# Side-chain replacements in a minibinder against a bacterial ferredoxin subunit

The target was the ferredoxin subunit of a bacterial non-heme iron oxygenase.

Target sequence: MAEWVQATTVDAVPEGGGVEVTVNGRIVAVFRVGEEFFALDGICPHAGGPLGKGRLDGTVVTCPWHGWQFDVRTGEHCLNPNICQASFPVKVEDGKVFVQL

Starting binder sequence: PNSLSEEEFREIIEEMRETRREVRGLVSDEEFYKRVYYYLRKLLGGSERAGRRYANRIREALQ

In silico complex, binder last:
Amino acid sequence: MAEWVQATTVDAVPEGGGVEVTVNGRIVAVFRVGEEFFALDGICPHAGGPLGKGRLDGTVVTCPWHGWQFDVRTGEHCLNPNICQASFPVKVEDGKVFVQL
Amino acid sequence: PNSLSEEEFREIIEEMRETRREVRGLVSDEEFYKRVYYYLRKLLGGSERAGRRYANRIREALQ
Repeated sequence: MAEWVQATTVDAVPEGGGVEVTVNGRIVAVFRVGEEFFALDGICPHAGGPLGKGRLDGTVVTCPWHGWQFDVRTGEHCLNPNICQASFPVKVEDGKVFVQL
Repeated sequence: PNSLSEEEFREIIEEMRETRREVRGLVSDEEFYKRVYYYLRKLLGGSERAGRRYANRIREALQ
């Protein structure tokens, strides 16, 4: 049974942006879009760039290294649907953001 | 799998060589190689040992 792990807090994630956190030895990107939170594997599949530090425009994050773009809701690359970053379920409880790895 | 073919690894070395040149002004070499490790670890099924081994070989290849 996969368990929920606290990744960060609501206040730590800027609205319209994201943060990079390390959770159980994995680098995870947590994004905040309005009142919703999404989580992707934080290591860009192109060459390892920091997705959690990328510019977020709506639901689309742009990796700062090579400009690859992913939908944070699904992990899907915006131009090539055969490229998909791992995404993780997220829930918010008592101001804490949990991810299911 | 826990290993890469010679062709796969050669392609990754060249991609990392180009990336290093492109991001040198944005991240330190130490940060770059740390991310190469996490990238390879993920690619190799989460294996820390395989990730370290291949990351060290990339560091040697890029000098």

All structures and binding outcomes described here were predicted by computation, and none was measured.

Trial 1. The starting binder served as the first template, the best design so far against which a variant is judged. The first replacement was arginine 41 to asparagine, in the binder's second helix, where Arg41 hydrogen-bonded to the backbone of target Gly25. The predicted verdict was an impaired binder. The variant could not be placed on the target with confidence; asparagine was perhaps too short to reach that loop.

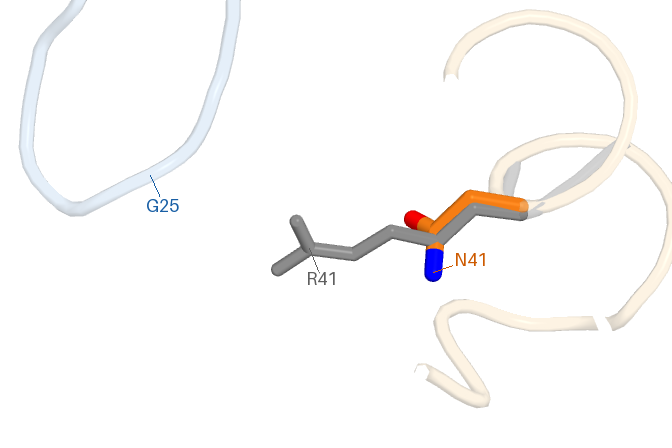
Arginine 41 to asparagine near target Gly25, with the old side chain in gray, the new one in orange and the target in blue. Each close-up shows one of several predicted models, with close polar atoms joined by dashes; the text goes by what most predictions agree on, which may be fewer bonds.

Trial 2. The replacement was methionine 16 to tyrosine, in the first helix, where Met16 lay against target Ala47. The variant was predicted to be a stronger binder and became the template. Tyr16 kept that contact and added a hydrogen bond to the Ala47 backbone, while binder Thr19 and Lys42 stopped resting on target Ala47 and Asp41, respectively. Tyrosine may have fitted this loop better than flexible methionine, though the new bond was not necessarily the cause.

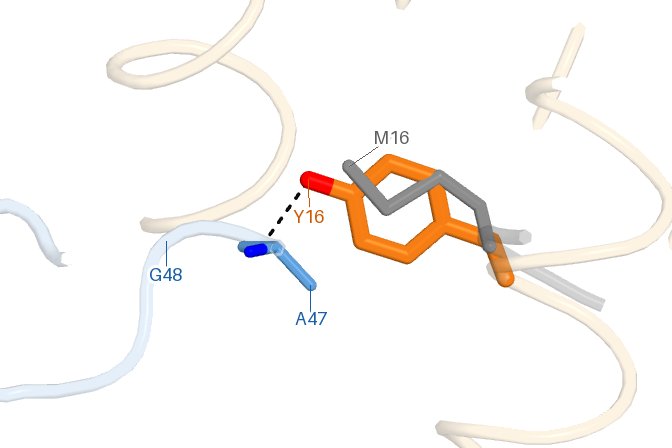
Methionine 16 to tyrosine, with target Ala47 and Gly48.

Trial 3. The replacement was lysine 42 to methionine, in the second helix. Lys42 formed a salt bridge with target Asp41, touched Ile43 and hydrogen-bonded to its backbone. The change was computed to be strongly destabilizing for binding, and no reliable bound arrangement emerged. Methionine resembles lysine in shape but lacks its charged amino group, which was probably needed here.

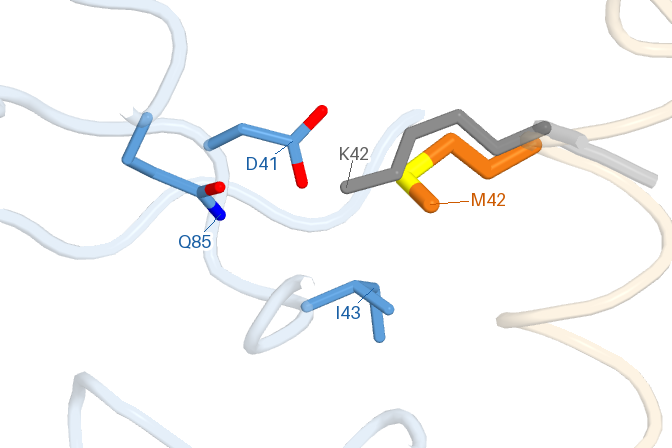
Lysine 42 to methionine, with target Asp41, Ile43 and Gln85.

Trial 4. The replacement was tyrosine 38 to alanine, in the second helix, where the ring covered target Ile27 and Ile43. The calculation gave weaker binding. The variant's position on the target was uncertain, and a methyl group was presumably too small to cover this hydrophobic patch.

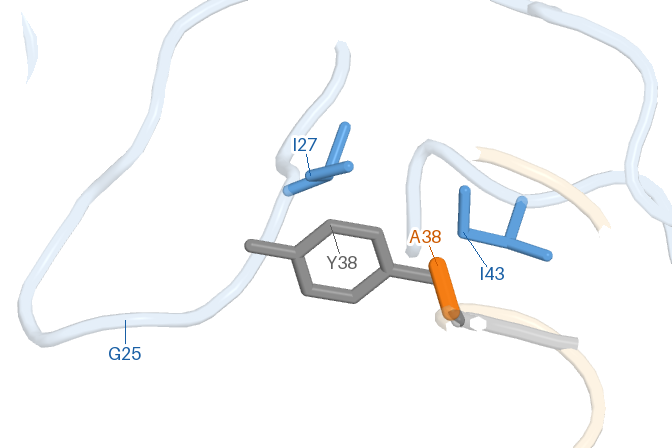
Tyrosine 38 to alanine, with target Gly25, Ile27 and Ile43.

Trial 5. The same contact with target Ile27 and Ile43 was altered by changing tyrosine 38 to leucine. Predicted binding was better, and the variant became the template. Leu38 touched both isoleucines, and binder Lys42 again rested against target Asp41. A large aliphatic side chain apparently could serve this patch in the surroundings it then had.

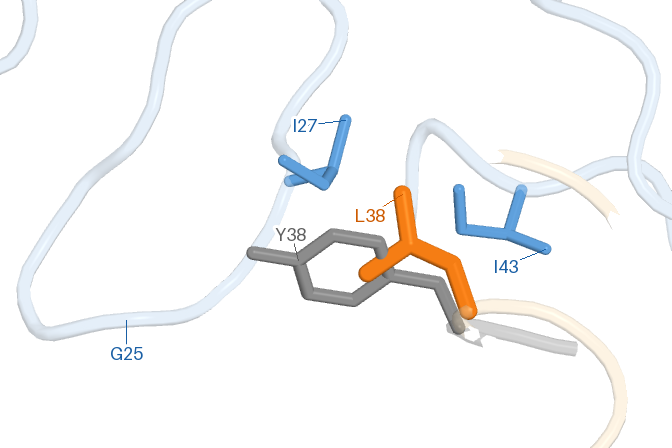
Tyrosine 38 to leucine, with target Gly25, Ile27 and Ile43.

Trial 6. The replacement was arginine 41 to leucine, at the residue bonded to the backbone of target Gly25. In the model it strongly disfavored binding. No trustworthy complex was obtained, plausibly because leucine has neither arginine's reach nor a side-chain hydrogen-bond donor.

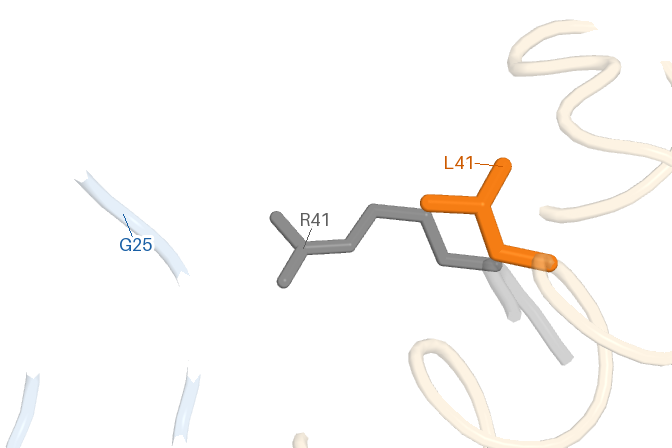
Arginine 41 to leucine, with target Gly25.

Trial 7. The replacement was arginine 35 to tyrosine, in the second helix. Arg35 formed a salt bridge with target Glu20, bonded to the Gly48 backbone and lay against Pro50 and Trp65, close to the like charge of Lys53. The predicted verdict was an improved binder, which became the template. Tyr35 hydrogen-bonded to Glu20 and Lys53 and nestled among Glu20, Ile43, Pro50 and Trp65. Binder Glu31 gained a salt bridge with Lys53, while binder Lys42 lost its close packing with Asp41. The neutral ring probably relieved repulsion, and its hydroxyl, able to donate and accept hydrogen bonds, suited both charged neighbors.

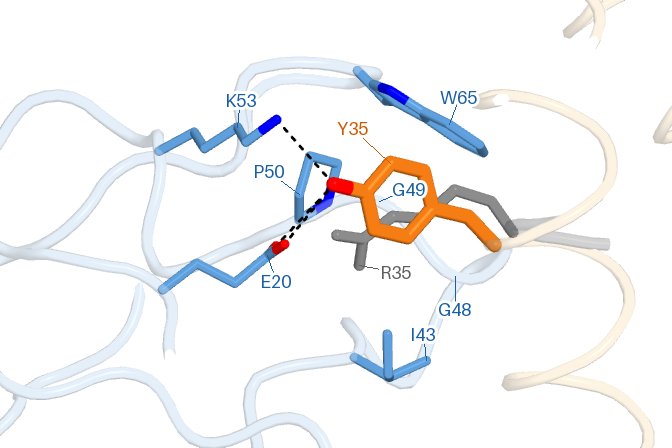
Arginine 35 to tyrosine, with target Glu20, Ile43, Gly48, Pro50, Lys53 and Trp65.

Trial 8. The replacement was tyrosine 39 to arginine, in the second helix. Tyr39 lay along target Ile43, Pro45, His46, Ala47 and Gly48 and bonded to the His46 backbone. The variant was predicted to be a much weaker binder. Arg39 kept the hydrogen bond but no longer lay against Pro45 or His46, and binder Thr19 lost its bond to target His66. This loop seemed to need the broad face of a ring.

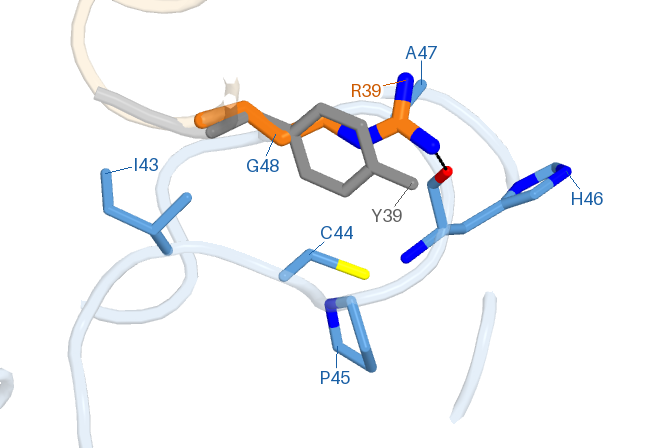
Tyrosine 39 to arginine, with the target loop from Ile43 to Gly48.

Trial 9. The replacement was glutamate 22 to arginine, in the first helix, where Glu22 hydrogen-bonded to target His66. The change was computed to stabilize binding and was carried into the template. Arg22 lay against His66 and bonded to the backbone of target Trp65. Its length and hydrogen-bond donors probably allowed it to cover the histidine while reaching a backbone carbonyl.

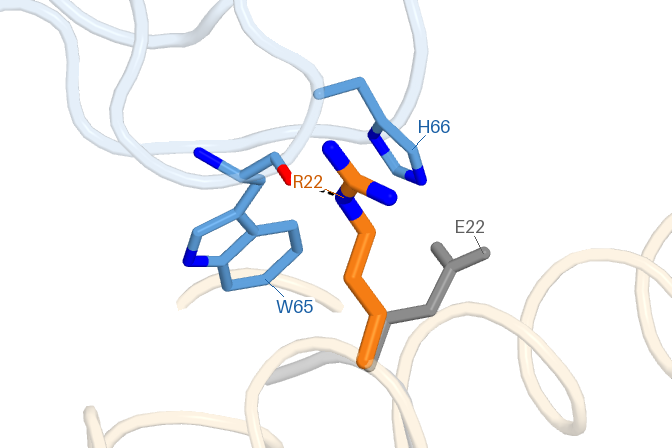
Glutamate 22 to arginine, with target Trp65 and His66.

Trial 10. The replacement was lysine 42 to arginine, at the residue that paired with target Asp41 and both touched and bonded to Ile43. The calculation gave much weaker binding. Arg42 kept all these interactions, but neighboring binder Arg41 lost its bond to target Gly25. The bulkier group may have shifted this part of the helix, so conserving the charge was not enough.

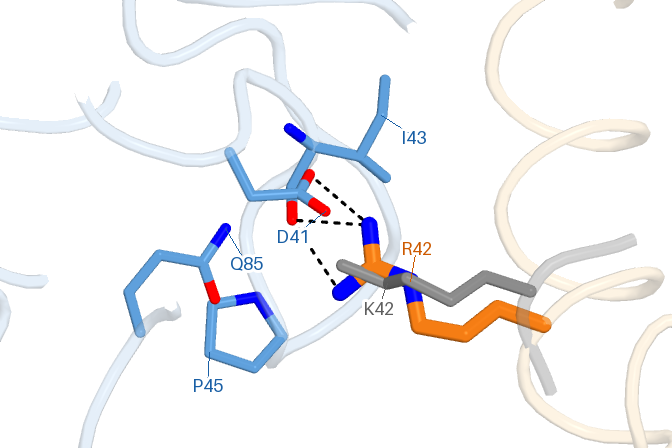
Lysine 42 to arginine, with target Asp41, Ile43, Pro45 and Gln85.

Trial 11. The replacement was arginine 41 to glutamine, again at the link to the backbone of target Gly25. Predicted binding was worse. Gln41 made no lasting contact with the target, suggesting that even the longer amide fell short.

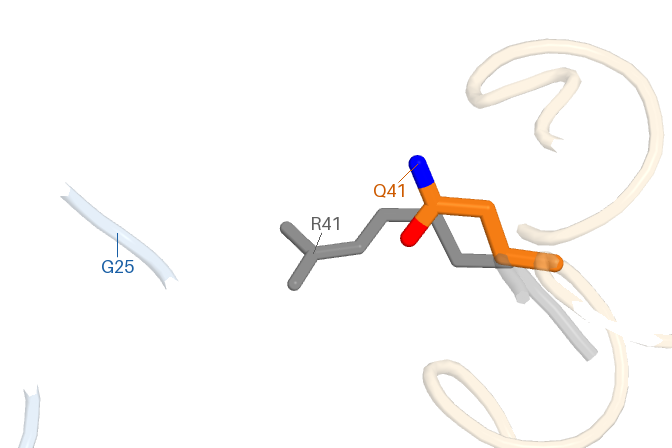
Arginine 41 to glutamine, with target Gly25.

Trial 12. The replacement was tyrosine 39 to phenylalanine, at the ring that lay along the target's Ile43 to Gly48 loop and bonded to the His46 backbone. In the model it was about neutral for binding, and the template kept tyrosine. Phe39 lost the hydrogen bond but preserved all the packing. Since arginine had kept the bond and fared much worse, the ring appeared to matter more than the hydroxyl.

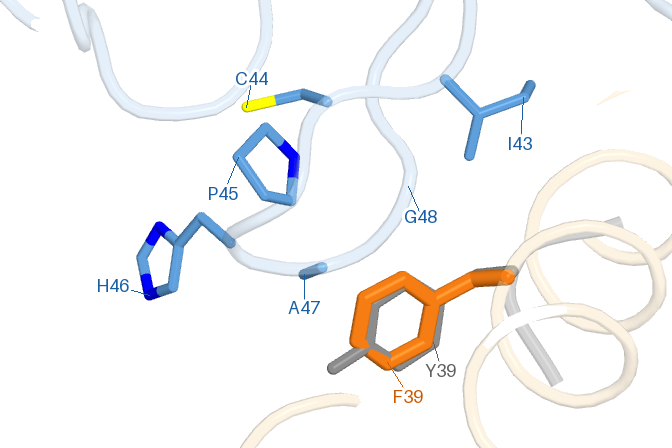
Tyrosine 39 to phenylalanine, with the target loop from Ile43 to Gly48.

Trial 13. Arginine 41 to asparagine was repeated on the current template, in which Arg41 still bonded to target Gly25. The predicted verdict was a severely impaired binder. Asn41 found no stable partner, and the gains elsewhere apparently could not make up for the missing link.

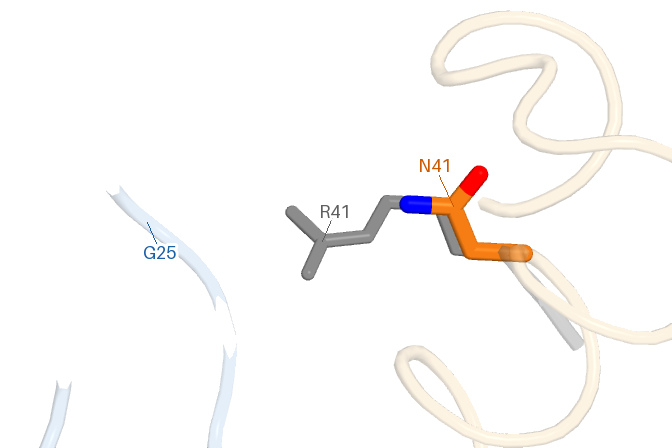
Arginine 41 to asparagine in the later template, with target Gly25.

Trial 14. The replacement was glutamate 31 to lysine, in the second helix, where Glu31 formed a salt bridge with target Lys53. The variant was predicted to be a far weaker binder. Lys31 had no persistent target contact, and binder Tyr35 also lost its bond to Lys53. The glutamate had probably held Lys53 in place for the tyrosine, whereas a positive charge would repel it.

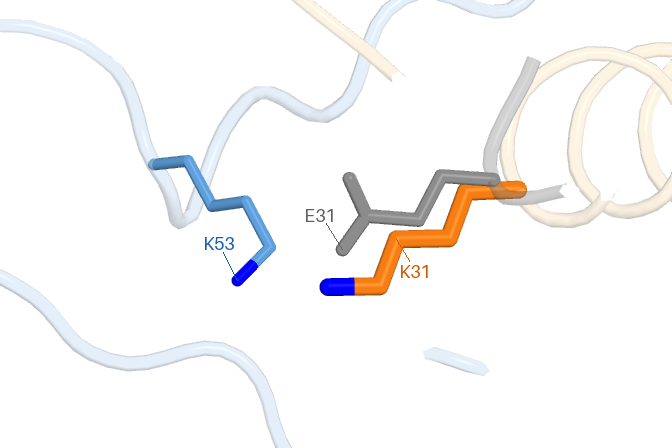
Glutamate 31 to lysine, with target Lys53.

Trial 15. The replacement was arginine 41 to tyrosine, once more at the residue bonded to target Gly25. The change was computed to destabilize binding. Tyr41 did not engage the target consistently, and binder Tyr39 lost contact with target Ile43. A long but rigid side chain seemingly could not imitate arginine's flexible reach.

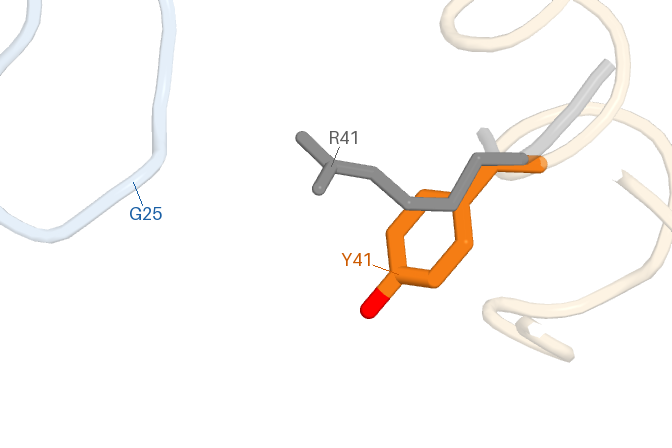
Arginine 41 to tyrosine, with target Gly25.

Trial 16. The replacement was leucine 38 to isoleucine, where Leu38 covered target Ile27 and Ile43. The calculation gave much weaker binding. Ile38 touched both residues, and binder Tyr39 gained a bond to the backbone of target Pro45. However, binder Arg41 lost its bond to Gly25, and Lys42 lost both its bond and its packing with Ile43. Branching at the beta carbon may have changed how the helix sat on the target.

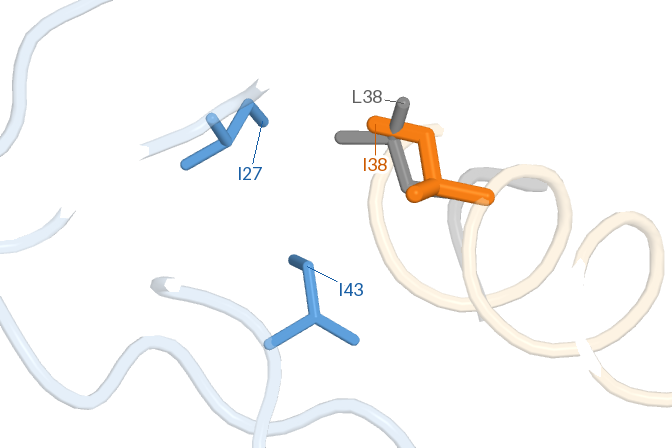
Leucine 38 to isoleucine, with target Ile27 and Ile43.

Trial 17. The replacement was leucine 38 to tyrosine, restoring the starting residue over target Ile27 and Ile43. Predicted binding was better, and the variant became the template. Tyr38 touched the same isoleucines, and binder Tyr35 now reached Ile27 as well. The preference seen in trial 5 was thus reversed after Tyr35 and Arg22 had been introduced. The best residue here apparently depended on its surroundings, most plausibly on Tyr35 one helical turn away.

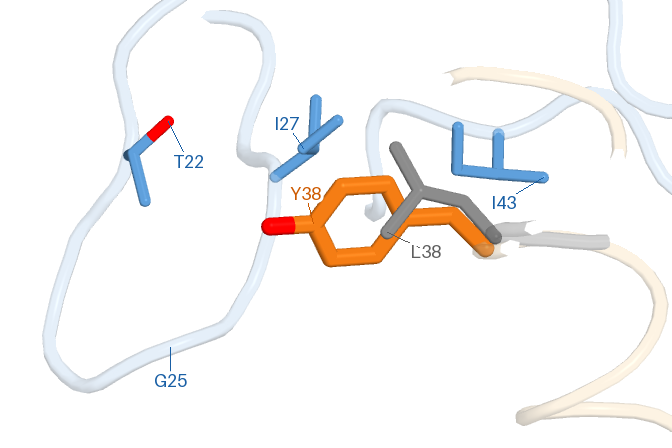
Leucine 38 to tyrosine, with target Thr22, Gly25, Ile27 and Ile43.

Trial 18. The replacement was tyrosine 16 to glutamate, where Tyr16 touched target Ala47 and bonded to its backbone. In the model it was about neutral for binding, and the template kept tyrosine. Glu16 retained the contact without the bond, and binder Lys42 regained its packing with target Asp41. Neither ring nor bond seemed essential, so the contacts left the gain in trial 2 largely unexplained.

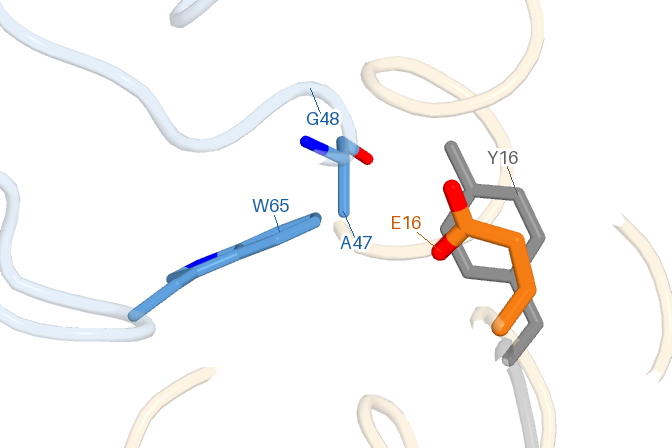
Tyrosine 16 to glutamate, with target Ala47, Gly48 and Trp65.

The best design overall came from trial 17. It carried three net replacements, methionine 16 to tyrosine, glutamate 22 to arginine and arginine 35 to tyrosine. It was predicted to bind far better than the starting binder, with a confidently modelled interface.

Final binder sequence: PNSLSEEEFREIIEEYRETRRRVRGLVSDEEFYKYVYYYLRKLLGGSERAGRRYANRIREALQ

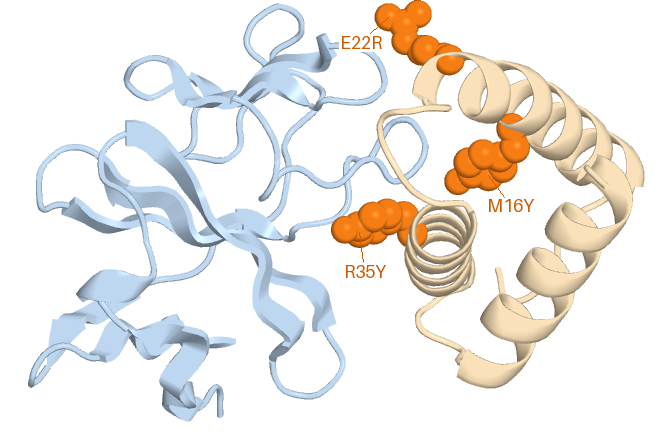
The final complex, with the target in pale blue, the binder in pale orange and the side chains that differ from the start as orange spheres.

For this target, the predictions favored a second helix that set rings against the hydrophobic surface and matched polar groups to its edges. Binder position 39 called for an aromatic ring along the Ile43 to Gly48 loop. Position 35 favored tyrosine between target Glu20 and Lys53, supported by glutamate at 31. Position 38 needed a large hydrophobic residue over target Ile27 and Ile43, preferably tyrosine in the final setting. Arg41, reaching target Gly25, and Lys42, engaging Asp41 and Ile43, tolerated none of the replacements tried. In the first helix, arginine was favored at 22, beside target Trp65 and His66, while position 16 accepted tyrosine or glutamate against Ala47. Binder Thr19, Val23 and Phe32 also lay against Trp65 but were not varied.

The predictions argued against positive charge near target Lys53, arginine in place of the ring at 39, and alanine or isoleucine at 38. They also warned against assuming that a conservative replacement is safe, since arginine at 42 and isoleucine at 38 kept their own contacts while their neighbors lost theirs.